# Side chains at the interface of a minibinder and an AraC-like protein

Target, an AraC-like DNA-binding protein from Hyphomicrobiales (possibly one domain of it): MIVSNANLLSLFLAGLTATVAARARAMPVPPEEGDRDDSTSERDRDVLERVDRLLADQKLFRDENLTLARLARRAGVPARQISGAINRLTGRNVSQYINDFRIAEACRLLRDTDMPVTSAMLESGFQTKSNFNREFRRVTAMSPATWRAENRPPPS

Starting binder, 68 residues: PPRTAEELLAAIDAALKAEGFSPERRKKIVKNARRRVKSGEEGSRTNIILTLRPYDPGLAERLRRALS

The predicted pose of the binder on its target:
Amino acid sequence: MIVSNANLLSLFLAGLTATVAARARAMPVPPEEGDRDDSTSERDRDVLERVDRLLADQKLFRDENLTLARLARRAGVPARQISGAINRLTGRNVSQYINDFRIAEACRLLRDTDMPVTSAMLESGFQTKSNFNREFRRVTAMSPATWRAENRPPPS
Amino acid sequence: PPRTAEELLAAIDAALKAEGFSPERRKKIVKNARRRVKSGEEGSRTNIILTLRPYDPGLAERLRRALS
């Protein structure tokens, strides 16, 4: 009996969702130190969600001159809370976190258009090829040219 | 949410397979995702979603919702 790929994913995701819901309902009252840690973790998640929204929805990552200070002003959150949330939740510094969004956009451009790699680099917010190539390999484990070759839709 | 990094990586591999990724591409993506795994579950989930966005942003969003 062969189950379709979509059915397997749906069953797997439904199981994960049900497990999370059951845990939330059964959660005991946390200890005092856990209470403070829970508030910090929730704050970090809220901060990161706000930062993600700014980076992705407004494409703020495309500004090659974006700074932590500008990001903090736009998010309405102190800069230390942003850098702290990113570091605690991802292990990244702010520059790497922004570059993760830039590389995802460059990948989209390389897949969806015929623009030169250098154009995709500039459109995504990078200024230099050395920084772009290093970050591209860090995120995707391959060069931009290889990534394009492996991810282009077939010609119609 | 998945309790271990290996459970999370297995879920990613299964989801990529369901989306039609070849075994060779899945191996590379999972290897890259494993390099980004951290000890904390939340950090690992965030890093993996960021890793998936270049390949399939719809899948990444579905997994974000399922793992939150």

The site is mostly helical. Binder helix 2 lies against the target's Arg138, Val139, Glu150 and Asn151, while helix 3 runs past the target's Arg45, Thr90, Tyr97, Phe101, Ala104 and Trp147.

All structures and effects here are computed from modelled complexes, not measured. Each mutant is compared with the template, the best design up to that point.

## Helix 3 and the surface from target Thr90 to Trp147

What does Y55Q+S68G do to the starting binder?

Prediction: The pair is computed to be strongly unfavorable. Binder Tyr55 rests on target Trp147, while the terminal Ser68 has no lasting contact. The mutant cannot be placed reliably on the target. Losing the aromatic ring is a plausible cause, though neither substitution is tested alone.

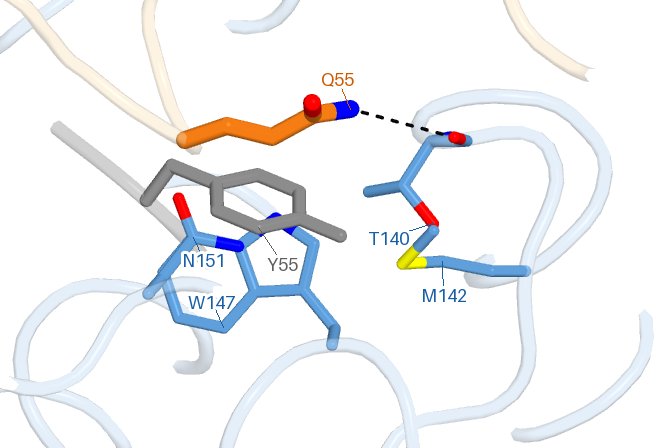
Y55Q near target Trp147 and Asn151, with the old side chain gray, the new one orange and target residues blue. In every panel, a dashed line is a polar contact in that particular model; only those that persist from model to model count as bonds in the text.

How does A11I+P54L compare?

Prediction: The modelled interaction gets much stronger, and this mutant becomes the template. Binder Pro54 lies against target Ala104, Cys107 and Trp147. In a shifted pose, Leu54 meets Ala104 and Val139, and its backbone hydrogen-bonds to target Arg111. Binder Arg35 also gains a hydrogen bond to the Val139 backbone. Leucine may suit this nonpolar patch better, but Ile11, although it makes no steady contact, could contribute.

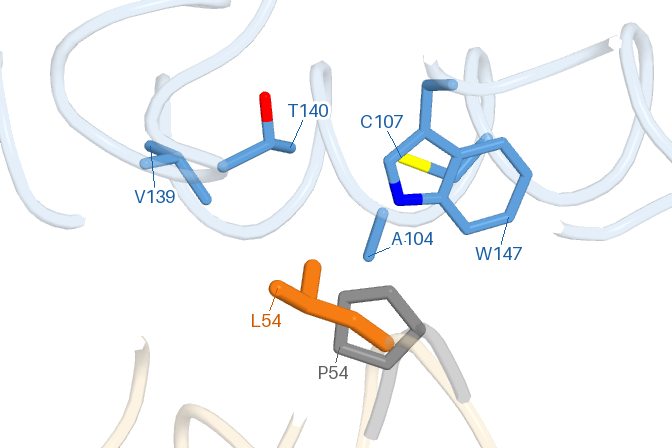
P54L among target Ala104, Cys107, Val139 and Trp147.

What follows from N47H?

Prediction: It is expected to reduce affinity sharply. Binder Asn47 hydrogen-bonds to the target's Thr90 backbone and to Arg92. Histidine keeps the former bond but only presses against Arg92, and binder Lys28 loses its salt bridge to target Glu150. The small amide probably fits this polar spot better than a ring.

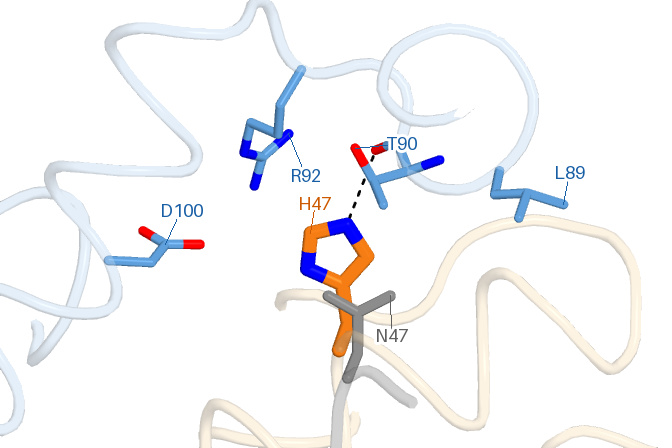
N47H beside target Thr90 and Arg92.

## Helices 1 to 3 and the target's Val139 and Leu89 regions

What is the effect of N32H, in helix 2?

Prediction: The mutant scores below the template. Like Asn32, histidine bonds to the target's Val139 backbone and touches Thr140. Nearby binder Arg35, however, loses its hydrogen bonds to the backbone of target Arg138 and Val139, suggesting that the ring disturbs its neighbor.

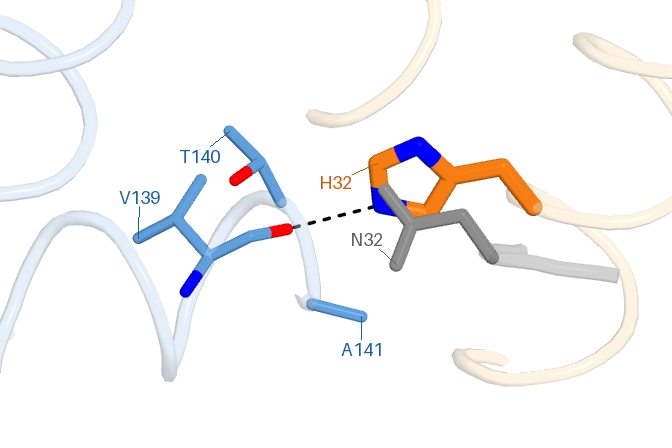
N32H beside target Val139 and Thr140.

How does E19Q+T46L fare?

Prediction: Binding is predicted to be greatly impaired. Binder Leu46 touches target Leu89, as threonine does, and Gln19 in helix 1 gains only a glancing contact with target Pro154. The pose moves, and binder Lys28, Asn32 and Arg35 lose polar contacts. Leucine's bulk may be responsible, but the substitutions are not separated.

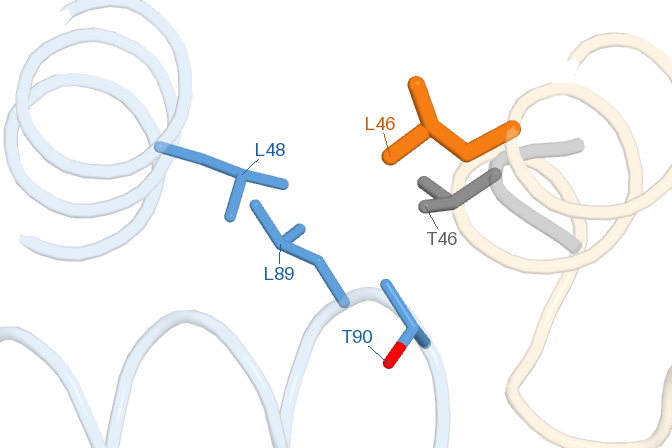
T46L near target Leu48, Leu89 and Thr90.

What about R3P+A15L, near the binder's N-terminus?

Prediction: The combination is computed to be unfavorable. Neither original residue holds the target, and Pro3 does not either. Leu15 reaches target Phe12, while binder Leu50 leaves target Tyr97. That trade may be a poor one, though neither substitution can be singled out.

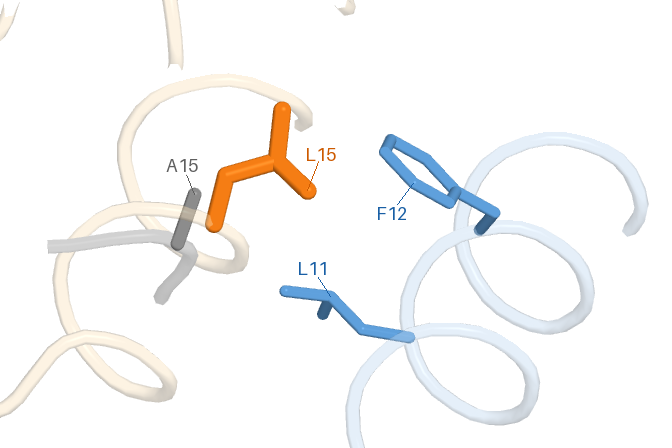
A15L near target Leu11 and Phe12.

What happens with L50V, in helix 3?

Prediction: The modelled interaction gets far weaker. Binder Leu50 sits against target Thr90 and Tyr97, whereas valine meets Asp100 in a displaced pose that breaks several helix 2 contacts. The shorter, branched side chain probably cannot reach the tyrosine ring from the original position.

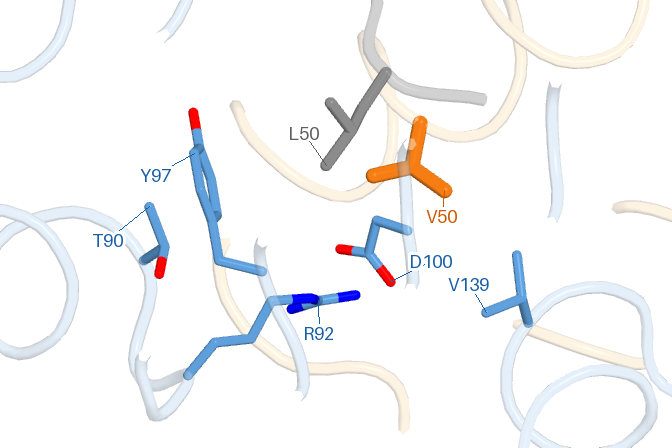
L50V among target Thr90, Tyr97 and Asp100.

Does P1S change anything?

Prediction: The mutant scores about level with the template, which is retained. Binder Pro1 has no stable partner and serine merely brushes target Met27, so little seems to be at stake.

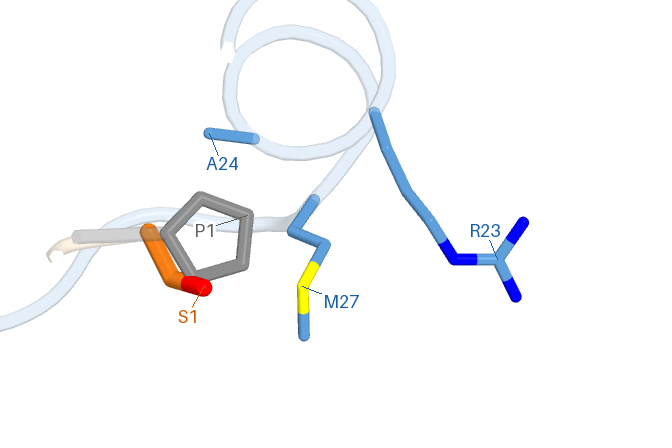
P1S near target Arg23, Ala24 and Met27.

## The target's Asp100, Phe101 and their surroundings

What does R36E+N47H do?

Prediction: Expected affinity falls steeply, and no reliable pose emerges. Binder Arg36 sits near the like charges of target Arg92 and Arg138, but it also forms a salt bridge with Asp100, which glutamate would repel. N47H is already very unfavorable alone, so the cost of the charge reversal is unknown.

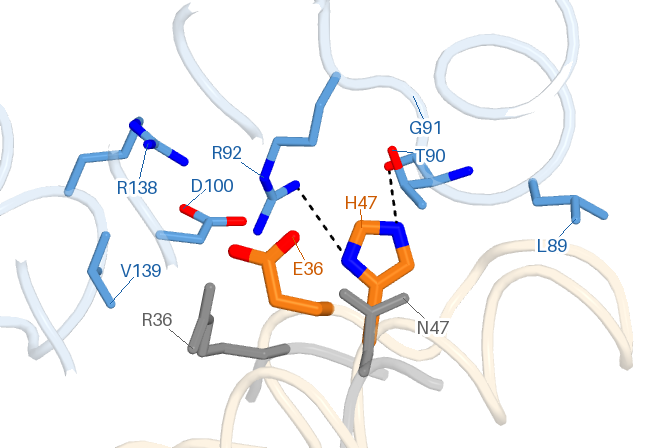
R36E+N47H near target Thr90, Arg92, Asp100 and Arg138.

How does E7S+R53K compare?

Prediction: The pair is computed to be neutral and is not carried forward. Binder position 7 stays clear of the target. Binder Arg53 forms a salt bridge with target Asp52, whereas lysine only grazes Phe101, so that bridge appears dispensable.

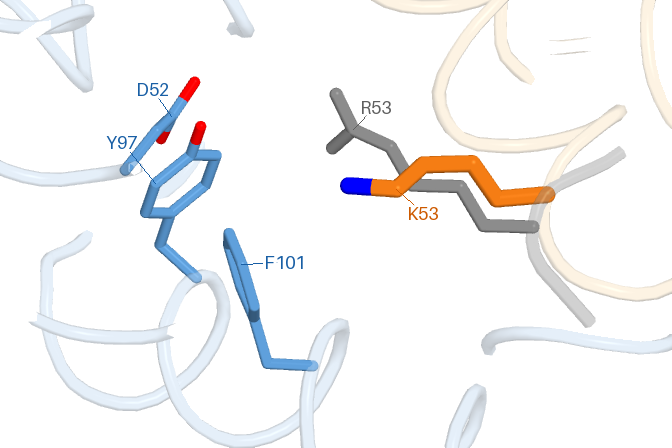
R53K near target Asp52, Tyr97 and Phe101.

What is the effect of T46N?

Prediction: This substitution is predicted to improve binding, and it joins the template. Binder Thr46 simply touches target Leu89, while asparagine hydrogen-bonds to that residue's backbone. The useful partner here seems to be the main chain, which an amide can engage.

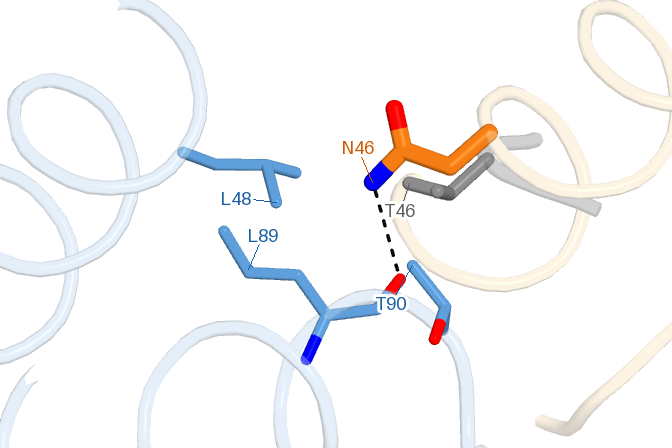
T46N beside target Leu89 and Thr90.

What follows from N32W+L50K?

Prediction: The mutant scores far below the template and has no dependable pose. Tryptophan puts a large ring where binder Asn32 bonds to the target's Val139 backbone, and lysine puts a charge where Leu50 meets target Tyr97. Either could be enough.

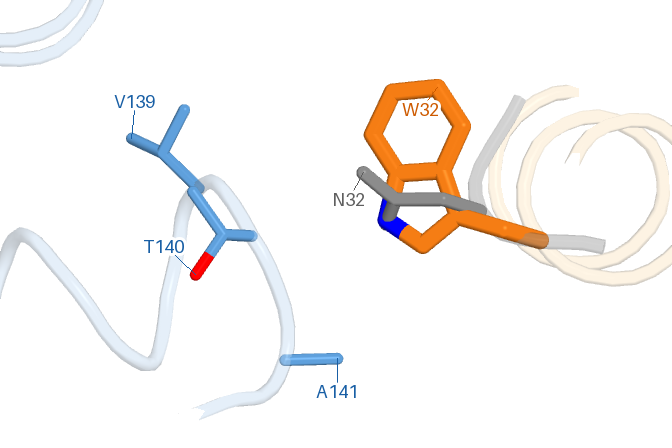
N32W near target Val139 and Thr140, with the mutant laid onto the earlier design's pose.

How does R53Y fare?

Prediction: Tyrosine is computed to be highly unfavorable. In this template, binder Arg53 lies along target Phe101. Tyr53 instead meets target Leu8 and Phe12 in an altered pose, and binder Leu50 loses target Tyr97. Given the earlier lysine result, a flexible, positive side chain may fit better than a rigid ring.

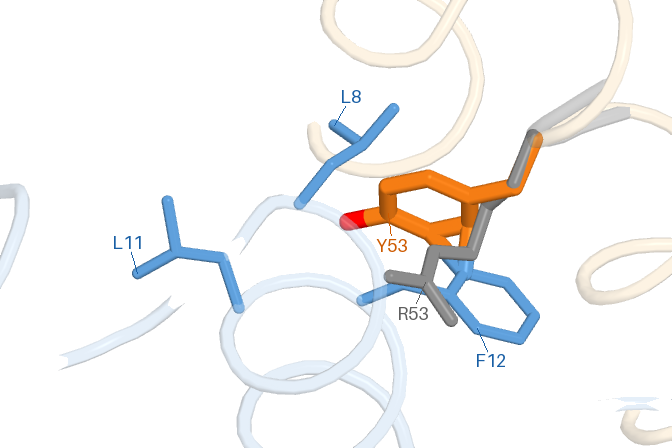
R53Y near target Leu8 and Phe12, with the old binder laid onto the new pose.

## Helix 2 and the start of helix 3

What does the conservative substitution R36K do?

Prediction: It is expected to reduce affinity. Binder Lys36 still touches target Val139 and adds a hydrogen bond to its backbone, but the salt bridge to Asp100 disappears while the like charge of Arg92 remains close. Arginine's longer reach and broad charged tip probably serve that bridge better.

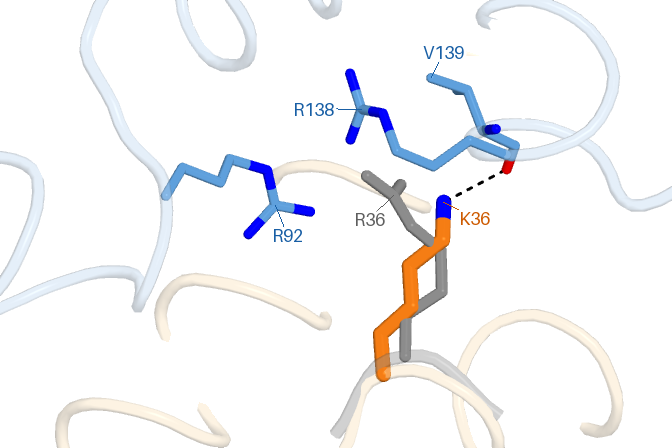
R36K near target Arg92, Arg138 and Val139, with the old binder laid onto the new pose.

What happens with R36I+E42D?

Prediction: The modelled interaction weakens greatly. Binder Ile36 keeps contact with target Val139 but cannot pair with Asp100. Binder Glu42 touches target Leu89 and forms a salt bridge with target Arg45, and the shorter aspartate does neither. The pose shifts, and the two substitutions may share the cost.

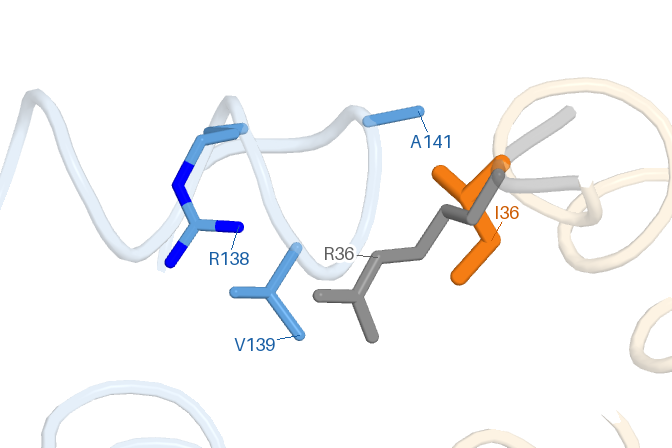
R36I near target Arg138 and Val139, with the old binder laid onto the new pose.

How does R25K+S44A compare?

Prediction: Computed binding is essentially unchanged, so the template stays. Binder Arg25 hydrogen-bonds to target Asn151, which lysine only skims, and binder position 44 has no steady partner before or after. The Asn151 bond appears to matter little.

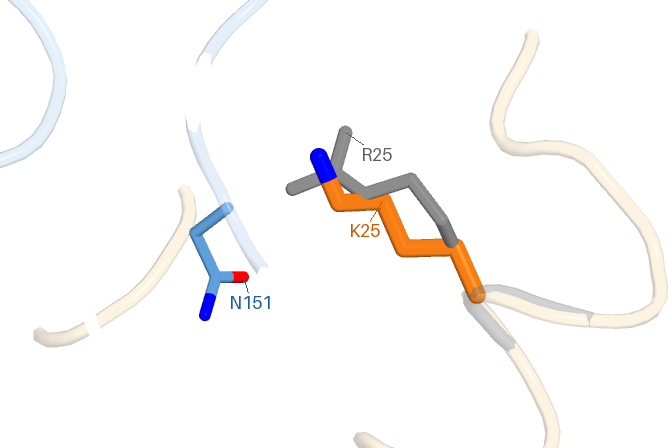
R25K beside target Asn151, with the old binder laid onto the new pose.

What is the effect of G43K+S44A?

Prediction: The pair is expected to enhance affinity and is carried forward. Binder Gly43 hardly reaches target Leu89, whereas lysine lies across Arg88, Thr90 and Gly91 in a shifted pose. No salt bridge forms, so its long chain probably helps by covering surface. Ala44 stays off the target and was part of the preceding neutral mutant, which points to Lys43, though G43K is never tested alone.

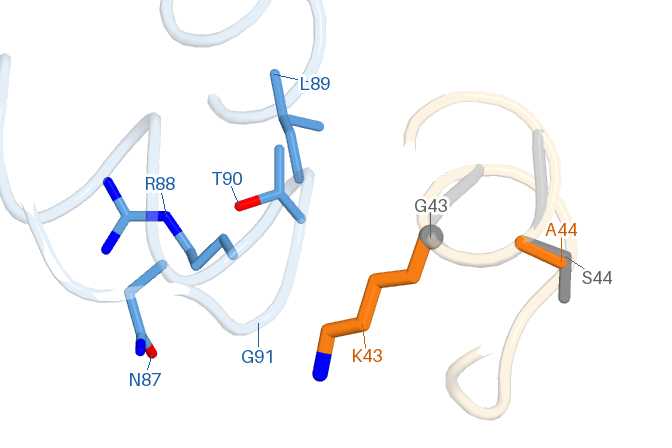
G43K+S44A near target Arg88, Thr90 and Gly91, with the old binder laid onto the new pose.

## The complete interface

The best design carries A11I+G43K+S44A+T46N+P54L. It scores far above the starting binder, and its interface is predicted with confidence.

Final binder: PPRTAEELLAIIDAALKAEGFSPERRKKIVKNARRRVKSGEEKARNNIILTLRLYDPGLAERLRRALS

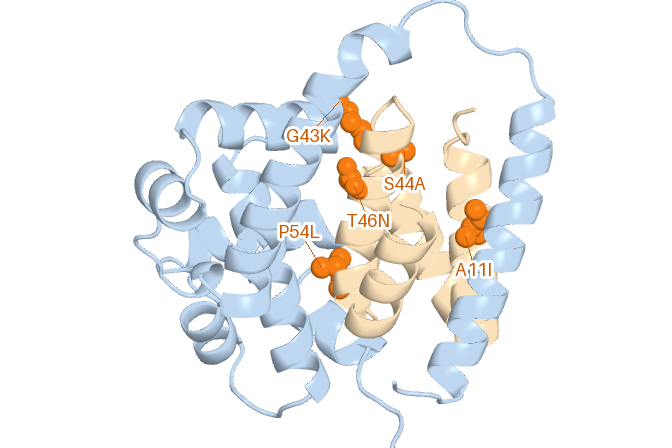
The final complex, with the target pale blue, the binder pale orange and side chains that differ from the start as orange spheres.

The predictions favor a nonpolar face on binder helix 3, with Leu50 against target Tyr97. Less certainly, because they are only examined in paired substitutions, they favor Leu54 against target Ile103, Ala104 and Val139, and Tyr55 against Trp147.

Around that face, the models prefer small amides that bond to the target's backbone: binder Asn32 to Val139, Asn46 to Leu89 and Asn47 to Thr90. Long side chains complete the interface. Binder Arg35 bonds to the backbone of target Arg138 and Val139, and Lys43 covers target Arg88, Thr90 and Gly91. Binder Lys28, Arg36 and Glu42 pair with target Glu150, Asp100 and Arg45, respectively.

Lysine appears tolerated at binder positions 25 and 53, as does serine at 1 and 7. The predictions argue against rings at 32, 47 and 53, shortening Leu50, and replacing Arg36, even with lysine.